The target is ANL27 from Synechococcus elongatus.

Target sequence: MTAREFLRDVRQFFPNAGLRNASPQKHAAYCAEHETFICYNLETQCWLIETAFDYIFENELTQAVSQMSTARRPRTLATV

Starting minibinder: SEEARRALVRGLKTMYDFASEARDEEAAERIIEAGMRKLRRRGKLDDFSEEEVEEYMEEALEAALADIVLRRLRGQ

The predicted pose of the binder on its target:
Amino acid sequence: MTAREFLRDVRQFFPNAGLRNASPQKHAAYCAEHETFICYNLETQCWLIETAFDYIFENELTQAVSQMSTARRPRTLATV
Amino acid sequence: SEEARRALVRGLKTMYDFASEARDEEAAERIIEAGMRKLRRRGKLDDFSEEEVEEYMEEALEAALADIVLRRLRGQ
């Protein structure tokens, strides 16, 4: 997986995400809107998503993002 | 089973690879916990006792923390 392919996949869920520096064995992107880092380990073919309050490991990006979606809809914040 | 053991080894390597680059000890611990949660959800820990699972988690965390401490001593 190239950095271009990685970023294209990430941008399907985080359109404004940009590439960030990572190790030679990992791709990384950051989306400032959601304060979220998205990483892919090229050696182990595994995704890590870091949010403000959790880390999510998954083998597929769609699975990682689906675990975020319940955490990304804080109703209480909208009704303060 | 042999399949479960291979999955565990791969998962532990992934956890260590990310945790060893964590900013601090708390982040490394949270990364390891997230990786163990994934392994459990996927059934990869079903063949192992709670005690064995705790030992594996502690080994990965200790290795990552050693790297963080070393990096902190050099990078400070």

Every structure here is a model, and every gain, loss or neutral effect is a computational estimate rather than a measurement.

## Round 1

What does F18L, in the binder's first helix, do?

Prediction: It ranks lower than the starting design, the initial parent sequence. Leucine is hydrophobic like phenylalanine but lacks its broad ring. Neither version docks reliably, so contacts cannot explain the drop.

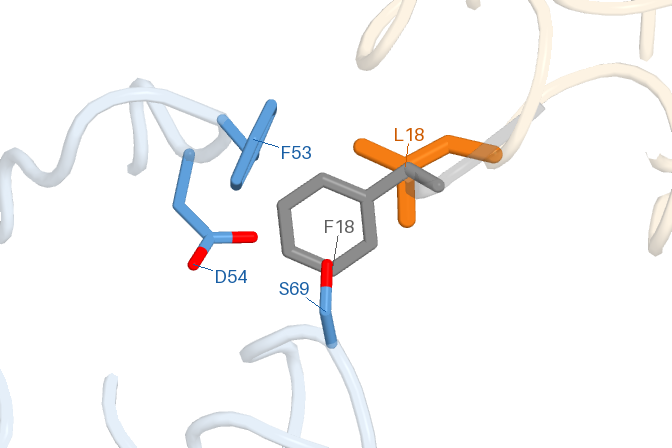
F18L near target Phe53, Asp54 and Ser69, with the old binder superposed on the new pose (old side chain gray, new orange, target residues blue). Dashes in these pictures mark polar contacts in a single prediction; the text counts only contacts that most of the models share.

## Round 2

How do D17L in helix 1 and A27M, R30Y and I31V in helix 2 fare together?

Prediction: They are expected to reduce affinity. Uncharged side chains replace Asp17 and Arg30, while position 27 grows and position 31 shrinks. Placement stays uncertain, and no single edit can be blamed.

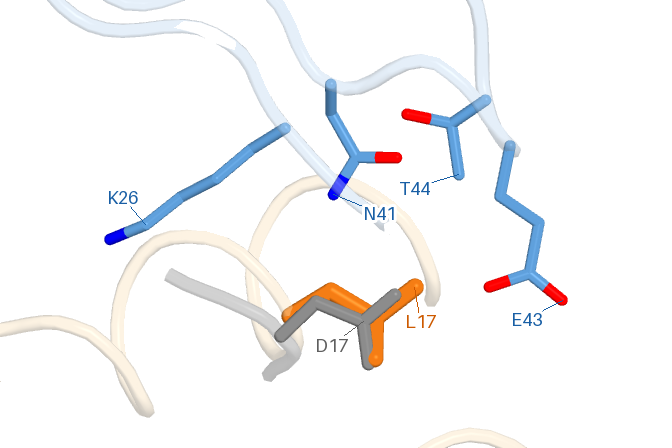
D17L with target Lys26, Asn41, Glu43 and Thr44.

## Round 3

What happens with R30M alone?

Prediction: The rank is essentially unchanged. Where the parent sequence has no dependable pose, binder Met30 rests its flexible, nonpolar chain against target Tyr55. That contact brings no clear advantage, and Arg30 stays.

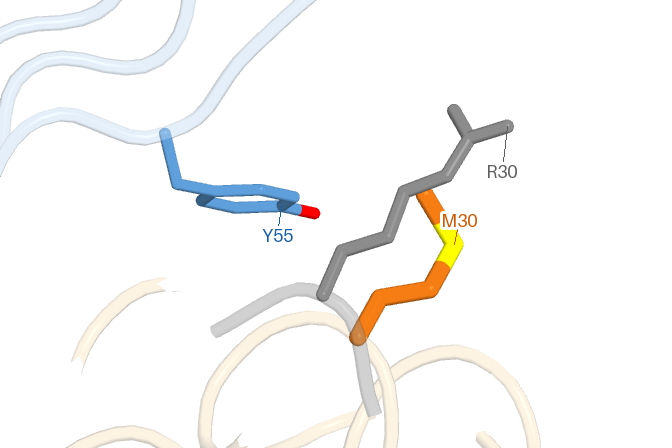
R30M with target Tyr55.

## Round 4

What follows from combining D17Y, R30V, I31M and K38N?

Prediction: The set is predicted to weaken binding. It removes charges from helices 1 and 2 and swaps branched Ile31 for methionine. With no settled binding mode on either side, the cause is unclear.

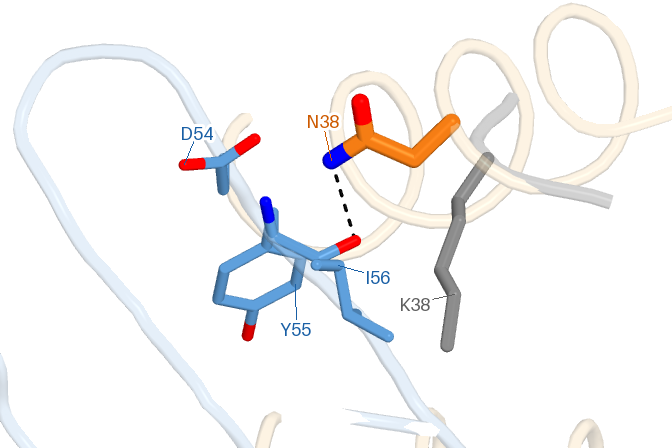
K38N near target Asp54, Tyr55 and Ile56, with the old binder overlaid on the new pose.

## Round 5

Does K13R, in helix 1, make a difference?

Prediction: Expected affinity holds about level. Arginine preserves the positive charge while spreading it over a larger group, and docking remains uncertain. The parent sequence keeps Lys13.

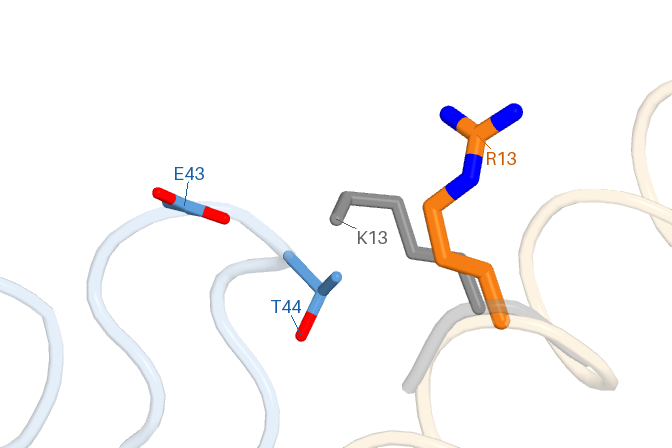
K13R with target Glu43 and Thr44.

## Round 6

How does the design respond to G35S in helix 2?

Prediction: It ranks lower. Serine adds a small polar side chain where there was none, but neither model is reliable enough to show why that hurts.

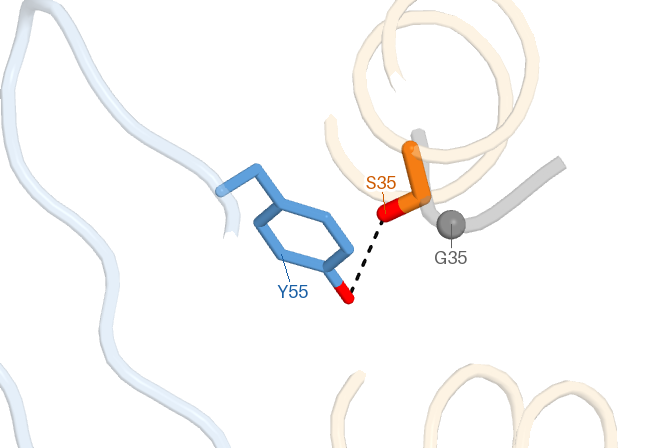
G35S near target Tyr55, with the old binder superposed on the new pose.

## Round 7

What is the effect of R30F?

Prediction: It is expected to reduce affinity, and the binder still finds no definite placement. Since methionine is tolerated here, losing the charge is unlikely to be the whole cause; a rigid ring may fit less well than a flexible chain.

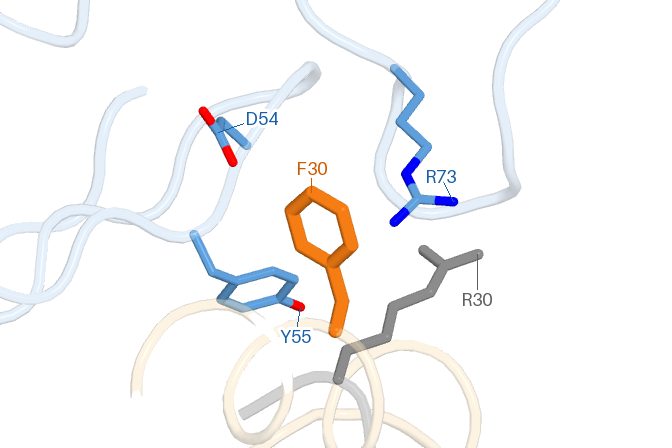
R30F with target Asp54, Tyr55 and Arg73.

## Round 8

What about R42N, late in helix 2?

Prediction: The design ranks much as before. Arg42 has no reliable placement to compare with, and the shorter, neutral Asn42 makes no consistent contact with the target. The edit is not kept.

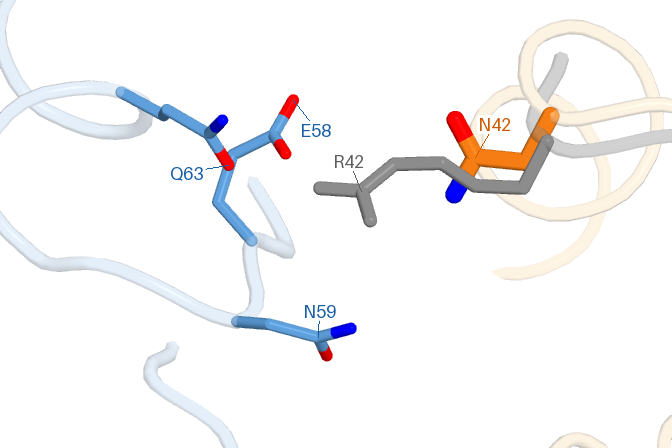
R42N with target Glu58, Asn59 and Gln63.

## Round 9

What comes of T14R, R30K, A34P and R41V together?

Prediction: Binding is predicted to weaken. Proline lacks the backbone NH needed for helical hydrogen bonding, so Pro34 could distort helix 2. However, the edits are not separated, and docking is uncertain before and after.

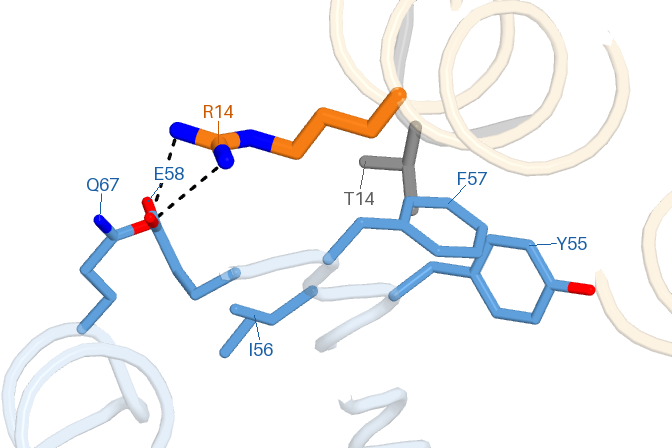
T14R near target Tyr55, Ile56, Phe57, Glu58 and Gln67, with the old binder overlaid on the new pose.

## Round 10

How does K38F, in helix 2, change things?

Prediction: The modelled interface improves greatly. With Lys38 the binder has no dependable pose, whereas Phe38 settles against target Phe57 and Glu58 on a strand. An aromatic ring probably covers this partly hydrophobic surface better than a charged lysine, helping to anchor the helix. This design becomes the parent sequence.

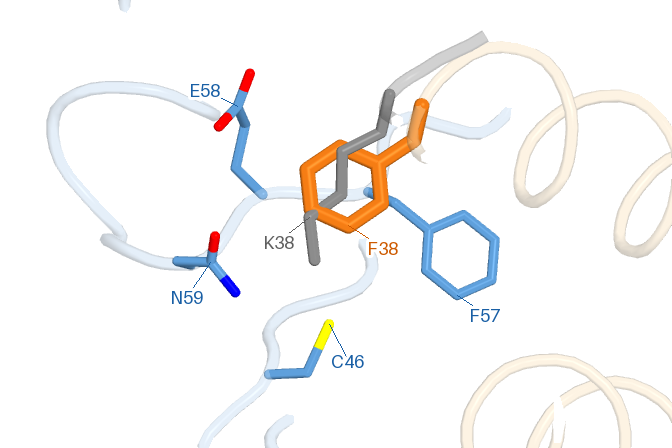
K38F with target Cys46, Phe57, Glu58 and Asn59.

## Round 11

What do E21D, A27K, I31M and D67A do as a group?

Prediction: The design ranks far lower. Binder Lys27 forms a salt bridge with target Glu50, replacing alanine's faint contact with Tyr55. But Met31 touches only target Tyr55, where Ile31 also reaches Phe57. Binder Asp21 keeps the salt bridge to target Lys26 while losing the hydrogen bond to Ser23. Position 67, in helix 3, makes no lasting contact either way.

Elsewhere, binder Asp17 trades its salt bridge to target Lys26 for a backbone hydrogen bond and approaches the like-charged Glu43. Binder Arg30 loses its hydrogen bond to the target's Phe53 backbone, and binder Arg71 leaves target Gln25. These losses plausibly outweigh the gains.

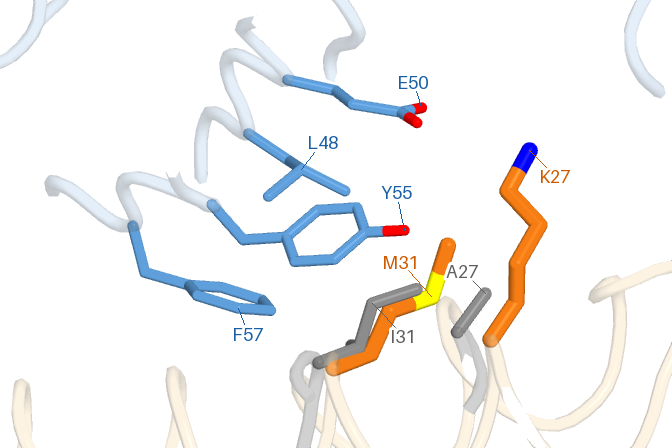
I31M and A27K with target Leu48, Glu50, Tyr55 and Phe57.

## Round 12

Where do R10I, I31D, R42H and R71S leave the design?

Prediction: The modelled interface deteriorates sharply, and the pose becomes unreliable. In the parent sequence, Ile31 lies against target Tyr55 and Phe57, and Arg42 pairs with target Glu58. Arg10 grazes target Thr44, while Arg71 touches target Gln25 near the like-charged Lys26. Burying aspartate against aromatic rings is probably costly, and mostly neutral histidine is a poor salt-bridge partner, though neither effect is isolated.

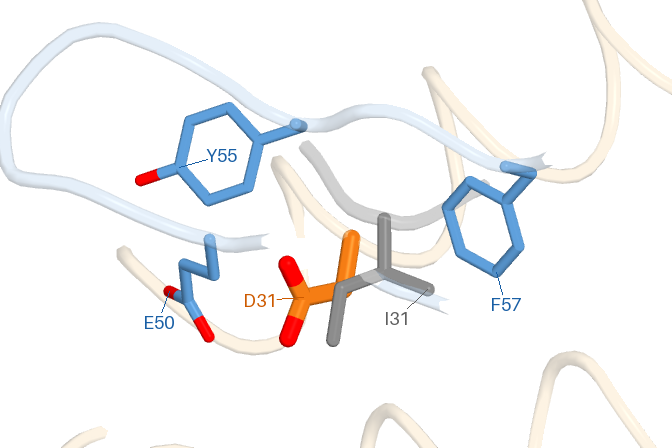
I31D with target Glu50, Tyr55 and Phe57.

## Round 13

What does R10K, in helix 1, do by itself?

Prediction: Expected affinity hardly moves. Binder Lys10 sits more fully against the target's loop residue Thr44 than Arg10 does, with the same charge. The extra contact appears to matter little, and the edit is not adopted here.

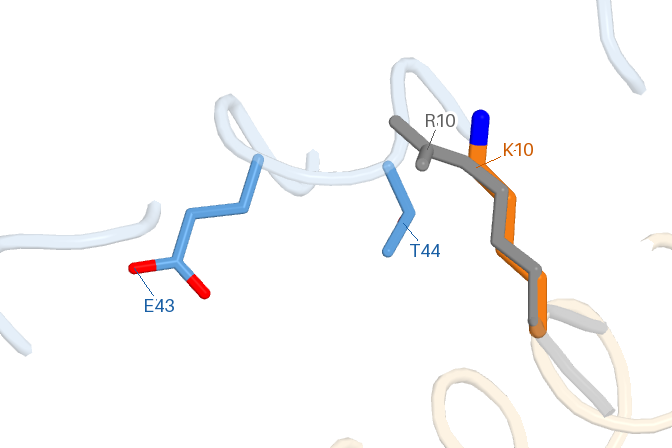
R10K with target Glu43 and Thr44.

## Round 14

How does the combination of R10N, D17E, E21T and R71K perform?

Prediction: It is predicted to weaken binding greatly, leaving no trustworthy pose. In the parent sequence, Asp17 and Glu21 both form salt bridges with target Lys26, and hydrogen-bond to target Asn41 and Ser23 respectively. Threonine removes the charge at 21, and the longer glutamate at 17 may misalign its carboxylate. The edits at 10 and 71, which border target Thr44 and Gln25, could also contribute.

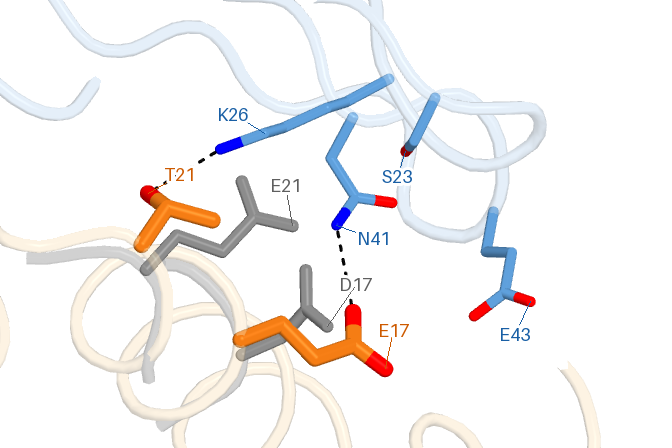
D17E and E21T with target Ser23, Lys26, Asn41 and Glu43.

## Round 15

What results from R10K, E21D, R42K and M57K together?

Prediction: They are expected to enhance affinity, and all enter the parent sequence. Binder Lys10 goes beyond arginine's light touch, packing against target Thr44 and hydrogen-bonding to its backbone. Asp21 and Lys42 preserve the salt bridges to target Lys26 and Glu58 respectively, although the hydrogen bond to Ser23 disappears. Binder position 57, in helix 3, stays out of steady contact.

Binder Lys13 also gains a salt bridge to target Glu43 and contact with Thr44, and binder Thr14 reaches target Phe57. Meanwhile, binder Asp17 loses its salt bridge to target Lys26, and binder Arg71 leaves target Gln25. Helix 1 may be better seated overall, but no single edit earns the credit: R10K alone is neutral.

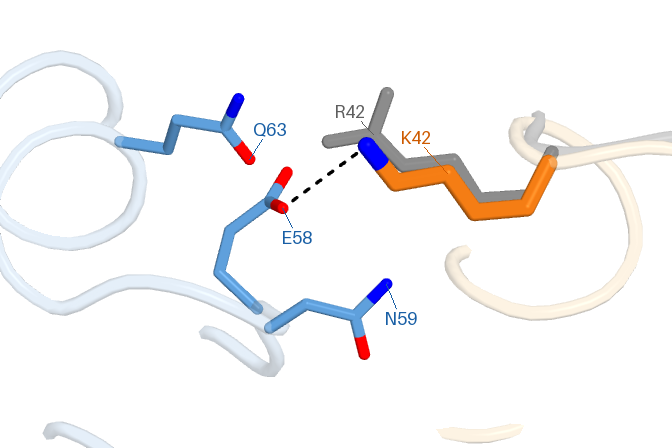
R42K with target Glu58, Asn59 and Gln63.

## Round 16

What happens when I31M is made on its own?

Prediction: The modelled interface deteriorates. Binder Ile31 spans target Tyr55 and Phe57, while Met31 retains only Tyr55, as in round 11. Isoleucine's compact, branched shape seems to fill this space better, so hydrophobicity alone appears insufficient. Ile31 stays.

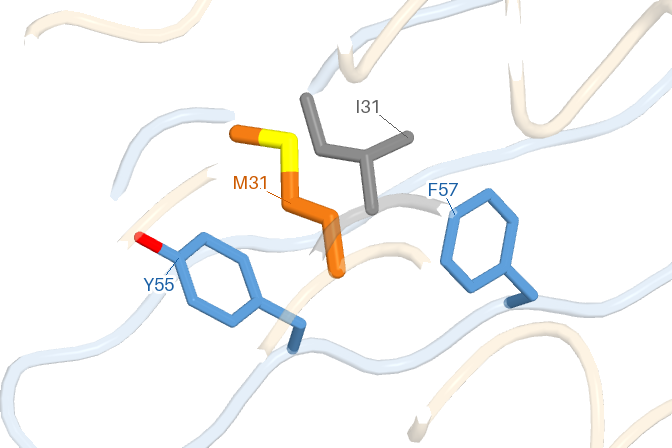
I31M with target Tyr55 and Phe57.

## Round 17

What is the combined effect of T14V, D21K, F38Y and K42T?

Prediction: The design ranks far lower and no longer docks reliably. Valine cannot make binder Thr14's hydrogen bond to target Thr44. Lysine at 21 could repel target Lys26, which Asp21 attracts, and Thr42 cannot replace the salt bridge to target Glu58. Tyr38 adds a hydroxyl where Phe38 nestles against target Cys46, Phe57 and Glu58. Any of these could contribute.

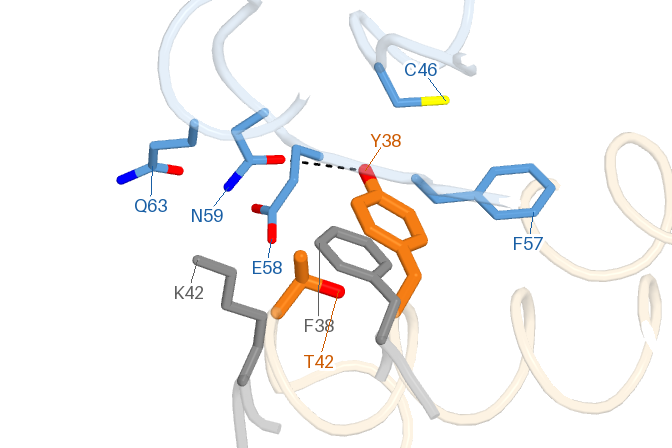
F38Y and K42T with target Cys46, Phe57, Glu58, Asn59 and Gln63.

## What the target wants

The best design comes from round 15. It carries R10K, E21D, K38F, R42K and M57K, ranks far higher than the start and has a confidently modelled interface.

Final sequence: SEEARRALVKGLKTMYDFASDARDEEAAERIIEAGMRFLRRKGKLDDFSEEEVEEYKEEALEAALADIVLRRLRGQ

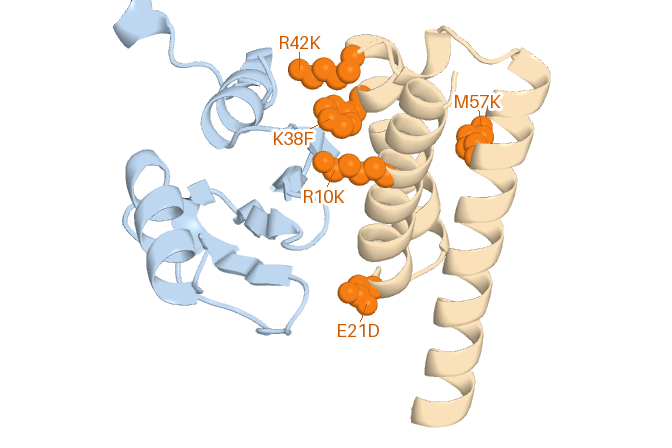
The final complex, with the target pale blue, the binder pale orange and side chains that differ from the start as orange spheres.

The predictions favor hydrophobic coverage of the target's strands around Tyr55 and Phe57. The clearest evidence supports phenylalanine at binder position 38 and isoleucine at 31. Binder Met15, Phe18 and Ala34 also touch target Phe57, with Phe18 extending to Lys26, Cys39, Asn41 and Leu48.

Around this patch, the models favor matching polar groups. Binder Lys10 and Thr14 hydrogen-bond to target Thr44, binder Asp17 to target Asn41, and binder Arg30 to the target's Phe53 backbone. An acid at binder position 21 meets target Lys26. Positive side chains at binder positions 13 and 37 meet target Glu43 and Asp54 respectively, and those at 41 and 42 meet Glu58.

The predictions disfavor lysine at 38, methionine at 31 and, in the uncertainly docked starting design, leucine at 18, phenylalanine at 30 and serine at 35. Combined edits also caution, less firmly, against a charge at 31, proline within helix 2, or removing the charges that face target Lys26 and Glu58.